Mutating an antibody against a metal-binding protein

The starting design was an antibody Fv, with heavy (HC) and light (LC) chains, set against helices and loops of a metal-binding protein. All structures and binding effects here were inferred by computation, not observed.

Target sequence: MEDYIKLLKSLSEKLDLKDFIEFDSSLLLPEERIREYCYQNLCGNYGKHYMCPPLIGTVEEIKSKLSSYTKAILVRYFEDVDVKEDKKKVKRTKIDFHKKILDLENFLNQEGIEAWGLVGGYCSFCIECKAITDRPCKHPHKARPSLESLGIDVQKLLDTFGLDNKFYPDRIVWTGCILINHRKKDKFK

Starting design: VH: QVQLQQSGPRLVRPSQTLSLTCAISGDSISTRGRFWSWIRQSPSRGLEWLGRTLRGFLPSNKYAVSVESRITVNPDTSRNQFTLQLNSVTPEDTALYYCARSGLRRYSVESLAYWGQGTLVTVSS VL: QSALTQPASVSGSPGQSITISCTGTSSDVGLLNHLHWYQQHPDKAPKVLLYEVSKRPSGVSSRFSGSKSGNTASLTISGLQAEDQADYHCQSFTSKEVWVFGGGTKLTVL

Folding the sequences together gives this model.
Amino acid sequence: MEDYIKLLKSLSEKLDLKDFIEFDSSLLLPEERIREYCYQNLCGNYGKHYMCPPLIGTVEEIKSKLSSYTKAILVRYFEDVDVKEDKKKVKRTKIDFHKKILDLENFLNQEGIEAWGLVGGYCSFCIECKAITDRPCKHPHKARPSLESLGIDVQKLLDTFGLDNKFYPDRIVWTGCILINHRKKDKFK
Amino acid sequence: QVQLQQSGPRLVRPSQTLSLTCAISGDSISTRGRFWSWIRQSPSRGLEWLGRTLRGFLPSNKYAVSVESRITVNPDTSRNQFTLQLNSVTPEDTALYYCARSGLRRYSVESLAYWGQGTLVTVSS
Amino acid sequence: QSALTQPASVSGSPGQSITISCTGTSSDVGLLNHLHWYQQHPDKAPKVLLYEVSKRPSGVSSRFSGSKSGNTASLTISGLQAEDQADYHCQSFTSKEVWVFGGGTKLTVL
């Protein structure tokens, strides 16, 4: 039964997350086309973060990882902020969203359900990501990739659900997913 | 300081498996975000990348198309090393073999910045 | 197969400037900046000379410079010295996540 989904939705609402949308995880399609923009460094994050290309893995490996999951839940986090002028608050909202995604993932894991959280933006638990230094990542267990770093066309995904993906100068939106393999939930009971 | 020390045989007979080892000091094979590669060099083909291993959420290996049916690159965390196995060798596999690690911040994350000393392997009967 | 094309050899006299070309496709040279140059002296492993087209590691002389135009990357060595006699390799890293080398260029200092 889906009792854990009801509890997860309740937790998501308590965390002030929006758009609790369940869908078949097969809709998360890593695309070479999307990854190509990362290799051109158009976002400025190529090779700078542990969870960004080329350090996150190949499209083929990401497809294999995603294929072990069956369900996904899309959530979003909204904050009023002057996106251009208040960079400190923008960064804070990204970190807050990352923590909320981890809370949802941890809840599922405590229920014996294999889950993997996907976030927006690059990892912000370190001032400088250790992947670009000779030292190990400071927060390896908390790091999560973004949908974009996996090669997911987030605009296309949001359009599929009829969700607005326009830029607004006075608010920020972070989009993420929780991947779930519900076929393994009784493994720990 | 990162150092890569190679070992393995210098003569291999045709149809056998070529096995080489690259021992690592000053770094760990289990650290994420490093490409650990094998490259070979011959007069006729120059430098040729063969394959690499990368630690991600899952073991991540990638090989050059020209050898992908015959090659395996294996990390060994207990010995802090990685190995090359190349099956069914022919005299065309005669080359100077190198292992290498990616450059990270000092260079690009995918450049080949740290190299072993090289091992000349002859494939002949 | 789509190897990077370098001249097989180049020569110059001390004090001159020389240029070594590396030509590929839009996908391995033109659109991306993940192109690197290696210097290799006899009986030594290659070492990174330039990375990301034009960046110099610390300890590499400013006599070495790099540029790119269209699908051709160029390594320029100004003020040529005897110690510059070596093999020079270009290498790209493509969006298919493969390392592709040029054929190498032997530089002779006359």

Numbering runs sequentially along each chain, not by an antibody scheme, and residues without HC or LC belong to the target. The LC lay against the helix carrying Arg35, Glu36 and Tyr39. CDR-H2 reached Met51 and Glu61, while CDR-H1 and CDR-H3 met the loops around Tyr46, Pro54 and Asp134. Each step mutated the best design so far, called the parent.

Step 1 was HC E110F/LC S95Y. HC Glu110, in CDR-H3, had hydrogen-bonded to Tyr46, while LC Ser95, in CDR-L3, bonded to Glu36 and touched Tyr39. The pair was predicted to be helpful and was kept. HC Phe110 packed against Tyr46 and Pro54, and LC Tyr95 against Glu36 and Tyr39. Covering these target rings may have been worth more than the hydrogen bonds, though neither mutation was tested alone.

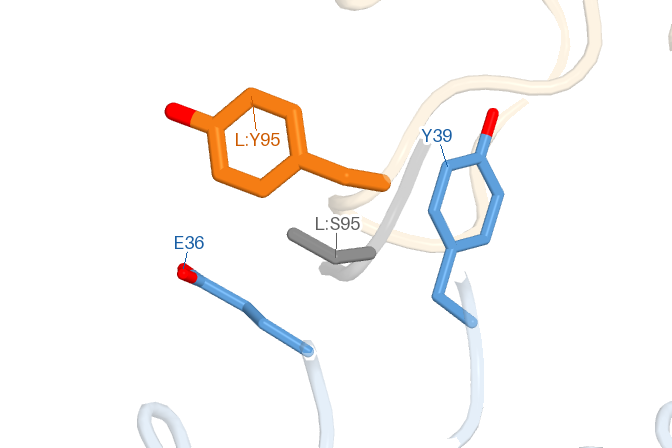
LC S95Y beside Glu36 and Tyr39, with the old side chain gray, the new one orange and target residues blue. These views use one predicted model apiece and draw its polar contacts as dashes; a bond that most other predictions lack is treated as absent in the text.

Step 2 tried HC R34F/L104V. HC Arg34, in CDR-H1, had formed a salt bridge with Asp134, and HC Leu104, in CDR-H3, lay against Ile132 and Asp134. The prediction was harmless but no better, so the parent stayed. Neither replacement held a steady contact, suggesting that the original contacts were dispensable.

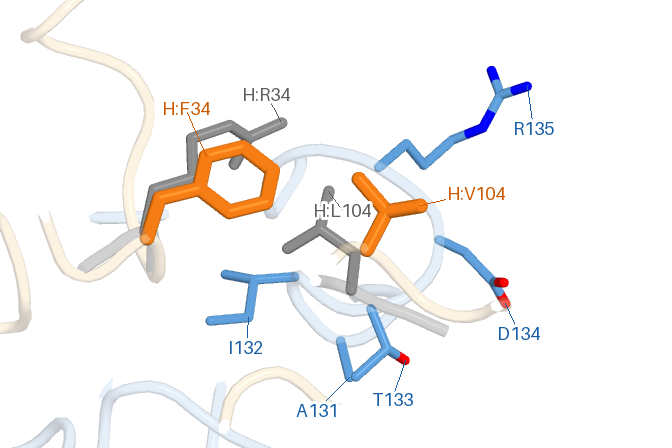
HC R34F/L104V near the target loop from Ala131 to Arg135.

Step 3 made LC L32M/H34F in CDR-L1. Both old residues had touched Tyr39, and LC Leu32 also met Gln40. Predicted to be helpful, this design became the parent. LC Met32 retained both contacts, LC Phe34 packed against Tyr39 and Tyr46, and LC Phe93 gained contact with Pro54. A more continuous nonpolar cluster was a plausible reason.

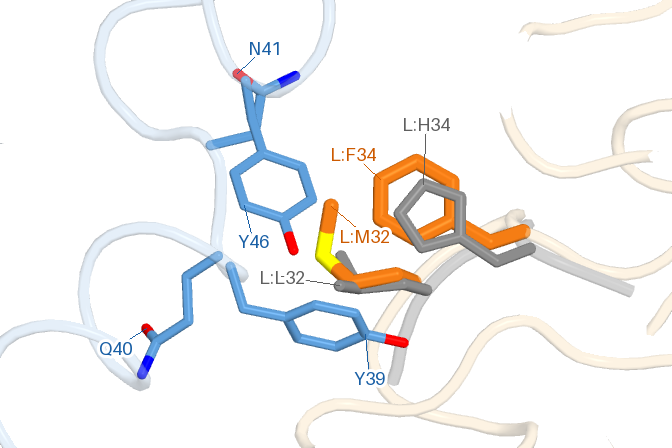
LC L32M/H34F with Tyr39, Gln40 and Tyr46.

In step 4, HC R34Y/R105Y replaced two arginines. HC Arg34 had bonded to Asp134 and the Thr133 backbone. HC Arg105, in CDR-H3, had a salt bridge to Glu128 and a backbone hydrogen bond with Ile132. The change was predicted to be harmful. HC Tyr34 rested on Asp134, while HC Tyr105 only grazed Ile132. Since step 2 had tolerated an aromatic at HC 34, losing the Glu128 bridge seemed the likelier cause.

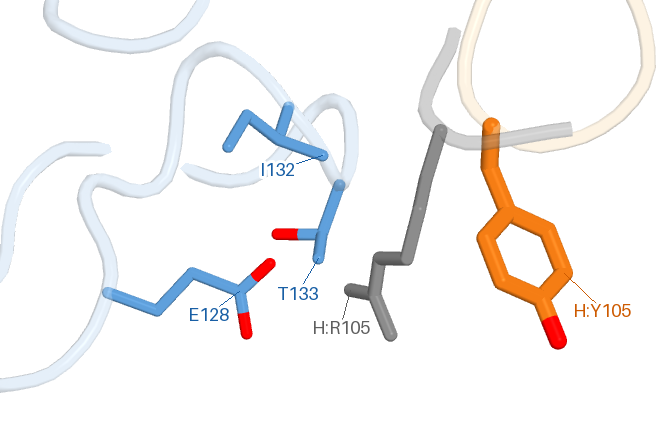
HC R105Y beside Glu128, Ile132 and Thr133.

Step 5, HC R105G/LC L31F, changed the same partner of Glu128 and a CDR-L1 leucine that touched Tyr39. It was predicted to be very harmful. The complex could not be modelled reliably, leaving no contacts to interpret. Glycine may have loosened CDR-H3 as well as removing its charge pairing.

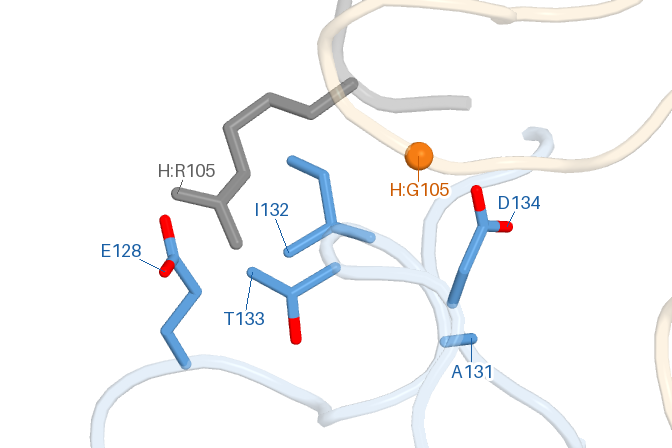
HC R105G with Glu128, Ile132 and Asp134.

Step 6 combined HC R32P/P59N with LC Y95M. HC Arg32, in CDR-H1, had rested on Tyr50, HC Pro59, in CDR-H2, had brushed Glu61, and LC Tyr95 lay against Glu36 and Tyr39. The set was predicted to be helpful and was carried forward. HC Pro32 touched Ala131 as well as Tyr50, and HC Arg34 gained a hydrogen bond to the Ala131 backbone. The other two positions kept their contacts. Proline may have steadied the loop, but its contribution was not isolated.

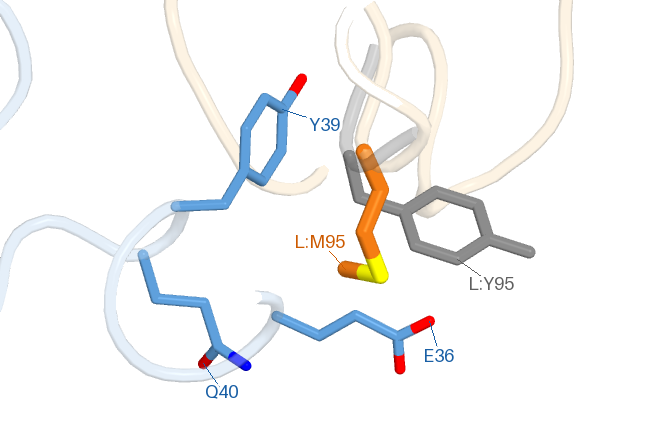
LC Y95M against Glu36, Tyr39 and Gln40.

Step 7 was HC P32L/L54M/S60K. HC Pro32 had touched Tyr50 and Ala131, while in CDR-H2, HC Leu54 met Leu55 and HC Ser60 hydrogen-bonded to Glu61. The computed effect was severely harmful, and no dependable placement emerged. Lost loop rigidity or a lysine too long for the serine's site could have contributed.

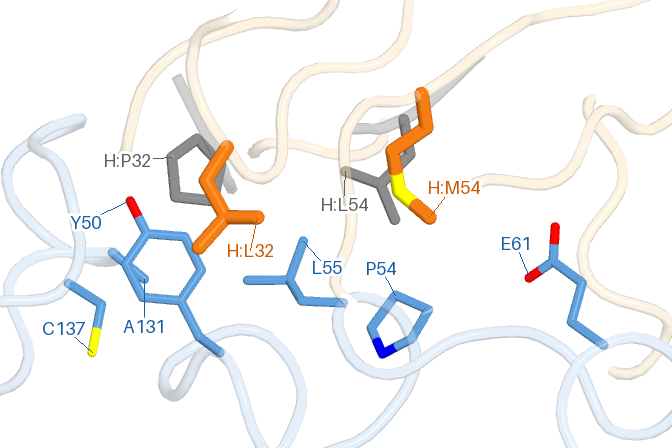
HC P32L/L54M near Tyr50, Leu55 and Ala131.

Step 8 joined HC R34K/N59F to LC T94I. HC Arg34 had bonded to Asp134 and the backbones of Ala131 and Thr133. HC Asn59 and LC Thr94 had only skimmed Glu61 and Tyr39, respectively. The combination was predicted to be very harmful, with no trustworthy structure to explain why. HC Arg34 had been replaceable in step 2, so lysine could not simply be blamed.

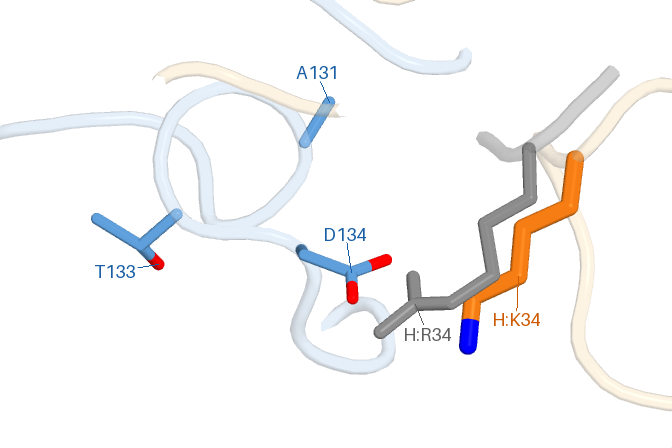
HC R34K with Ala131, Thr133 and Asp134.

Step 9, HC L104N/LC M32D, put polar residues where leucine had touched Ile132 and Thr133 and methionine had touched Tyr39 and Gln40. This came out as harmless in prediction, without a gain, and the parent stood. HC Asn104 made only glancing contact and LC Asp32 none that lasted, so both positions appeared peripheral.

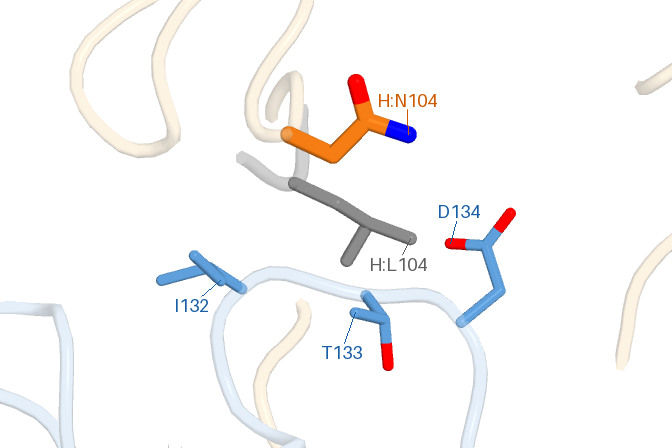
HC L104N beside Ile132, Thr133 and Asp134.

Step 10 tried HC F110T/LC M95Y. HC Phe110 had covered Tyr46, Gly47 and Pro54, and LC Met95 lay on Glu36 and Tyr39. A strongly harmful effect was predicted. HC Thr110 had no stable contact, whereas LC Tyr95 kept the methionine's partners. As earlier parents had carried that tyrosine, losing the phenylalanine ring probably mattered more.

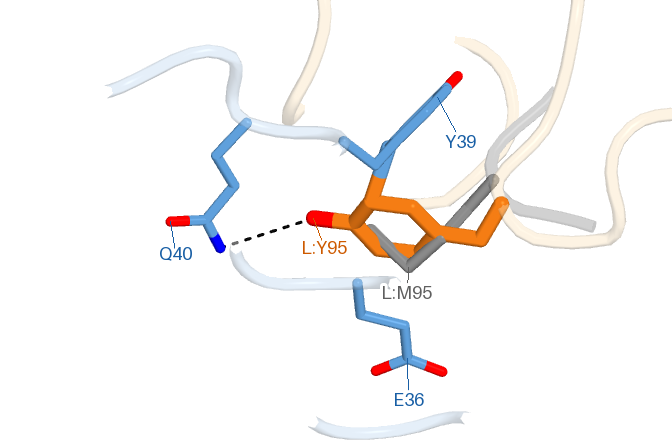
LC M95Y against Glu36, Tyr39 and Gln40.

Step 11 made HC G33S/F110W with LC S27G. HC Gly33 had lightly touched Leu55, Ala131 and Ile132, LC Ser27 had brushed Tyr39, and HC Phe110 covered Tyr46, Gly47 and Pro54. The mutations were predicted to be harmless, about level with the parent, and were not kept. HC Trp110 covered the same patch, suggesting that either large aromatic could serve. HC Ser33 met Tyr50 and bonded to Asp134, perhaps offsetting the bonds HC Arg34 lost to the target backbone.

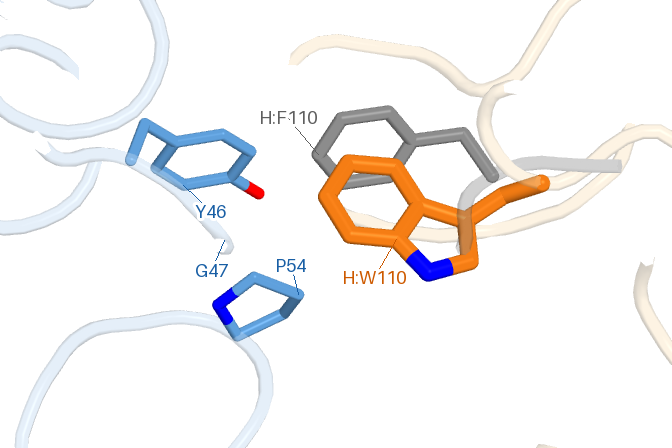
HC F110W over Tyr46, Gly47 and Pro54.

Step 12, HC R105Y/LC M95W, replaced the arginine paired with Glu128 and the methionine on Glu36 and Tyr39. The prediction was harmful. LC Trp95 retained those contacts, and HC Tyr105 lay on Ile132 and Thr133 without the salt bridge or backbone bond. As in step 4, a ring seemed a poor substitute for the positive charge.

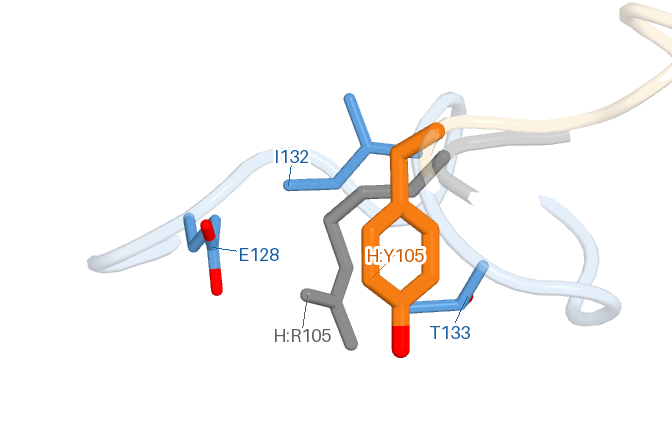
HC R105Y among Glu128, Ile132 and Thr133.

Step 13 combined HC L104R/F110E with LC F34H. HC Leu104 had touched Ile132 and Thr133, and the two phenylalanines had shared Tyr46. This was predicted to be highly harmful. The antibody shifted, with HC Arg104 bridging to Asp134, HC Glu110 bonding to Tyr46 and LC His34 to the Tyr39 backbone. These polar bonds apparently could not replace the nonpolar packing.

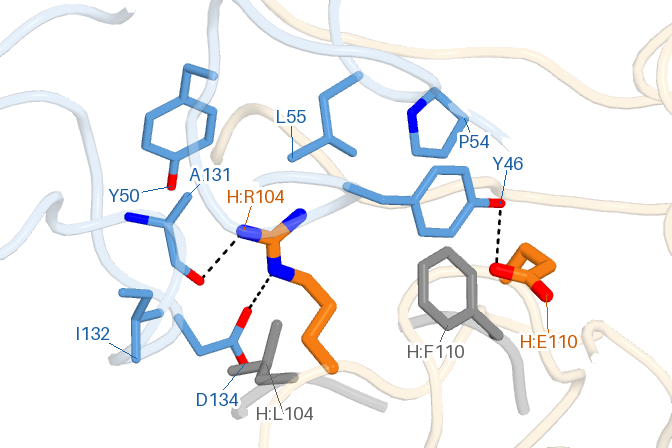
HC L104R/F110E with Tyr46, Pro54, Ile132 and Asp134.

Step 14 was HC L58Y/F110V. HC Leu58, in CDR-H2, had lain against Glu61, Ile62 and Lys65, and HC Phe110 against Tyr46, Gly47 and Pro54. The pair was computed to be very harmful. HC Tyr58 kept its neighbors and added hydrogen bonds to the target backbone, but HC Val110 scarcely reached Pro54. HC 110 therefore seemed to need size as well as hydrophobicity.

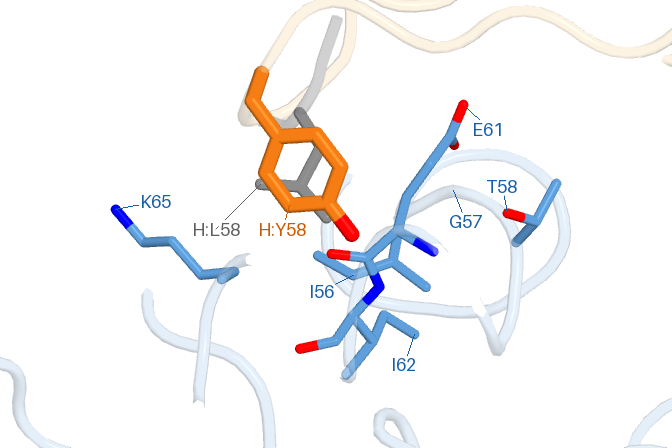
HC L58Y beside Glu61, Ile62 and Lys65.

Step 15 made HC P32I/F57T/L104K. HC Phe57, in CDR-H2, had nestled against Met51, Ile56 and Trp116. HC Pro32 had met Tyr50 and Ala131, and HC Leu104 had met Ile132 and Thr133. The predicted result was severely harmful, and the binding arrangement was uncertain. Threonine may have left a hydrophobic patch uncovered, though the proline was also lost, as in step 7.

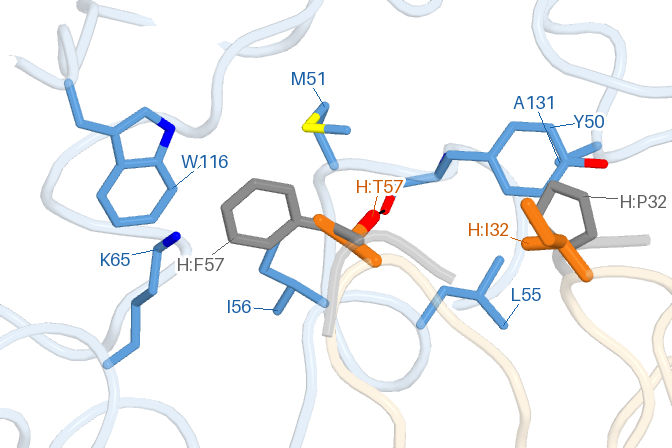
HC P32I/F57T near Tyr50, Met51, Ile56 and Trp116.

Step 16 tried LC F34H/E97G. LC Phe34 had touched Tyr39 and Tyr46, while LC Glu97, in CDR-L3, bridged to Arg35, bonded to Tyr46 and touched Pro54. The pair was predicted to be very harmful, and gave no reliable complex. Both mutations may have weakened the hold around Tyr46, but their effects could not be separated.

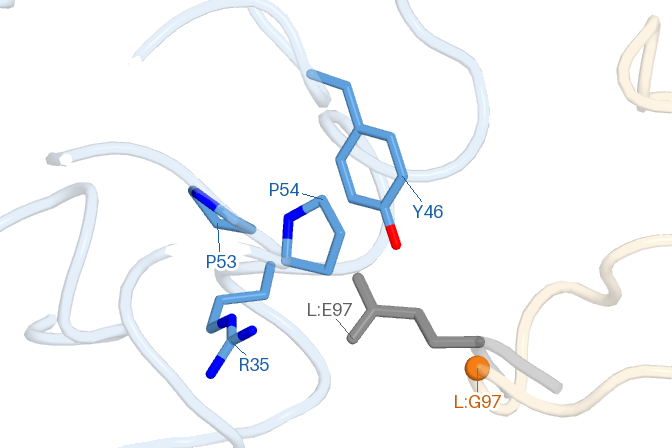
LC E97G with Arg35, Tyr46 and Pro54.

The best design was thus the parent from step 6, carrying HC R32P/P59N/E110F and LC L32M/H34F/S95M. It was predicted to be far better than the start, with a confidently modelled interface.

Final design: VH: QVQLQQSGPRLVRPSQTLSLTCAISGDSISTPGRFWSWIRQSPSRGLEWLGRTLRGFLNSNKYAVSVESRITVNPDTSRNQFTLQLNSVTPEDTALYYCARSGLRRYSVFSLAYWGQGTLVTVSS VL: QSALTQPASVSGSPGQSITISCTGTSSDVGLMNFLHWYQQHPDKAPKVLLYEVSKRPSGVSSRFSGSKSGNTASLTISGLQAEDQADYHCQSFTMKEVWVFGGGTKLTVL

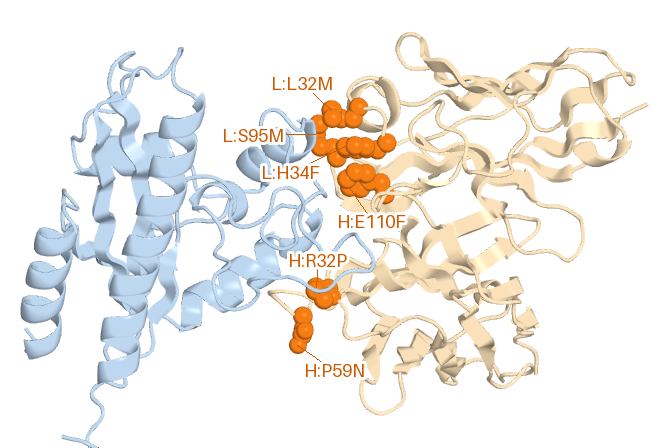
The final complex, with the target pale blue, the binder pale orange and side chains that differ from the start as orange spheres.

Against this target, the predictions favored nonpolar cover for Tyr39, Tyr46 and Pro54, with phenylalanine or tryptophan at HC 110 and phenylalanine at LC 34. They also favored HC Arg105 opposite Glu128 and, less certainly, LC Glu97 opposite Arg35, HC Phe57 on the Met51 patch and HC Pro32 beside Tyr50. All these preferences came from grouped mutations. HC 104 and LC 32 tolerated some polar replacements. The changes to avoid, by these predictions, were small or charged residues at HC 110, loss of the charge at HC 105, and trading central aromatic packing for hydrogen bonds.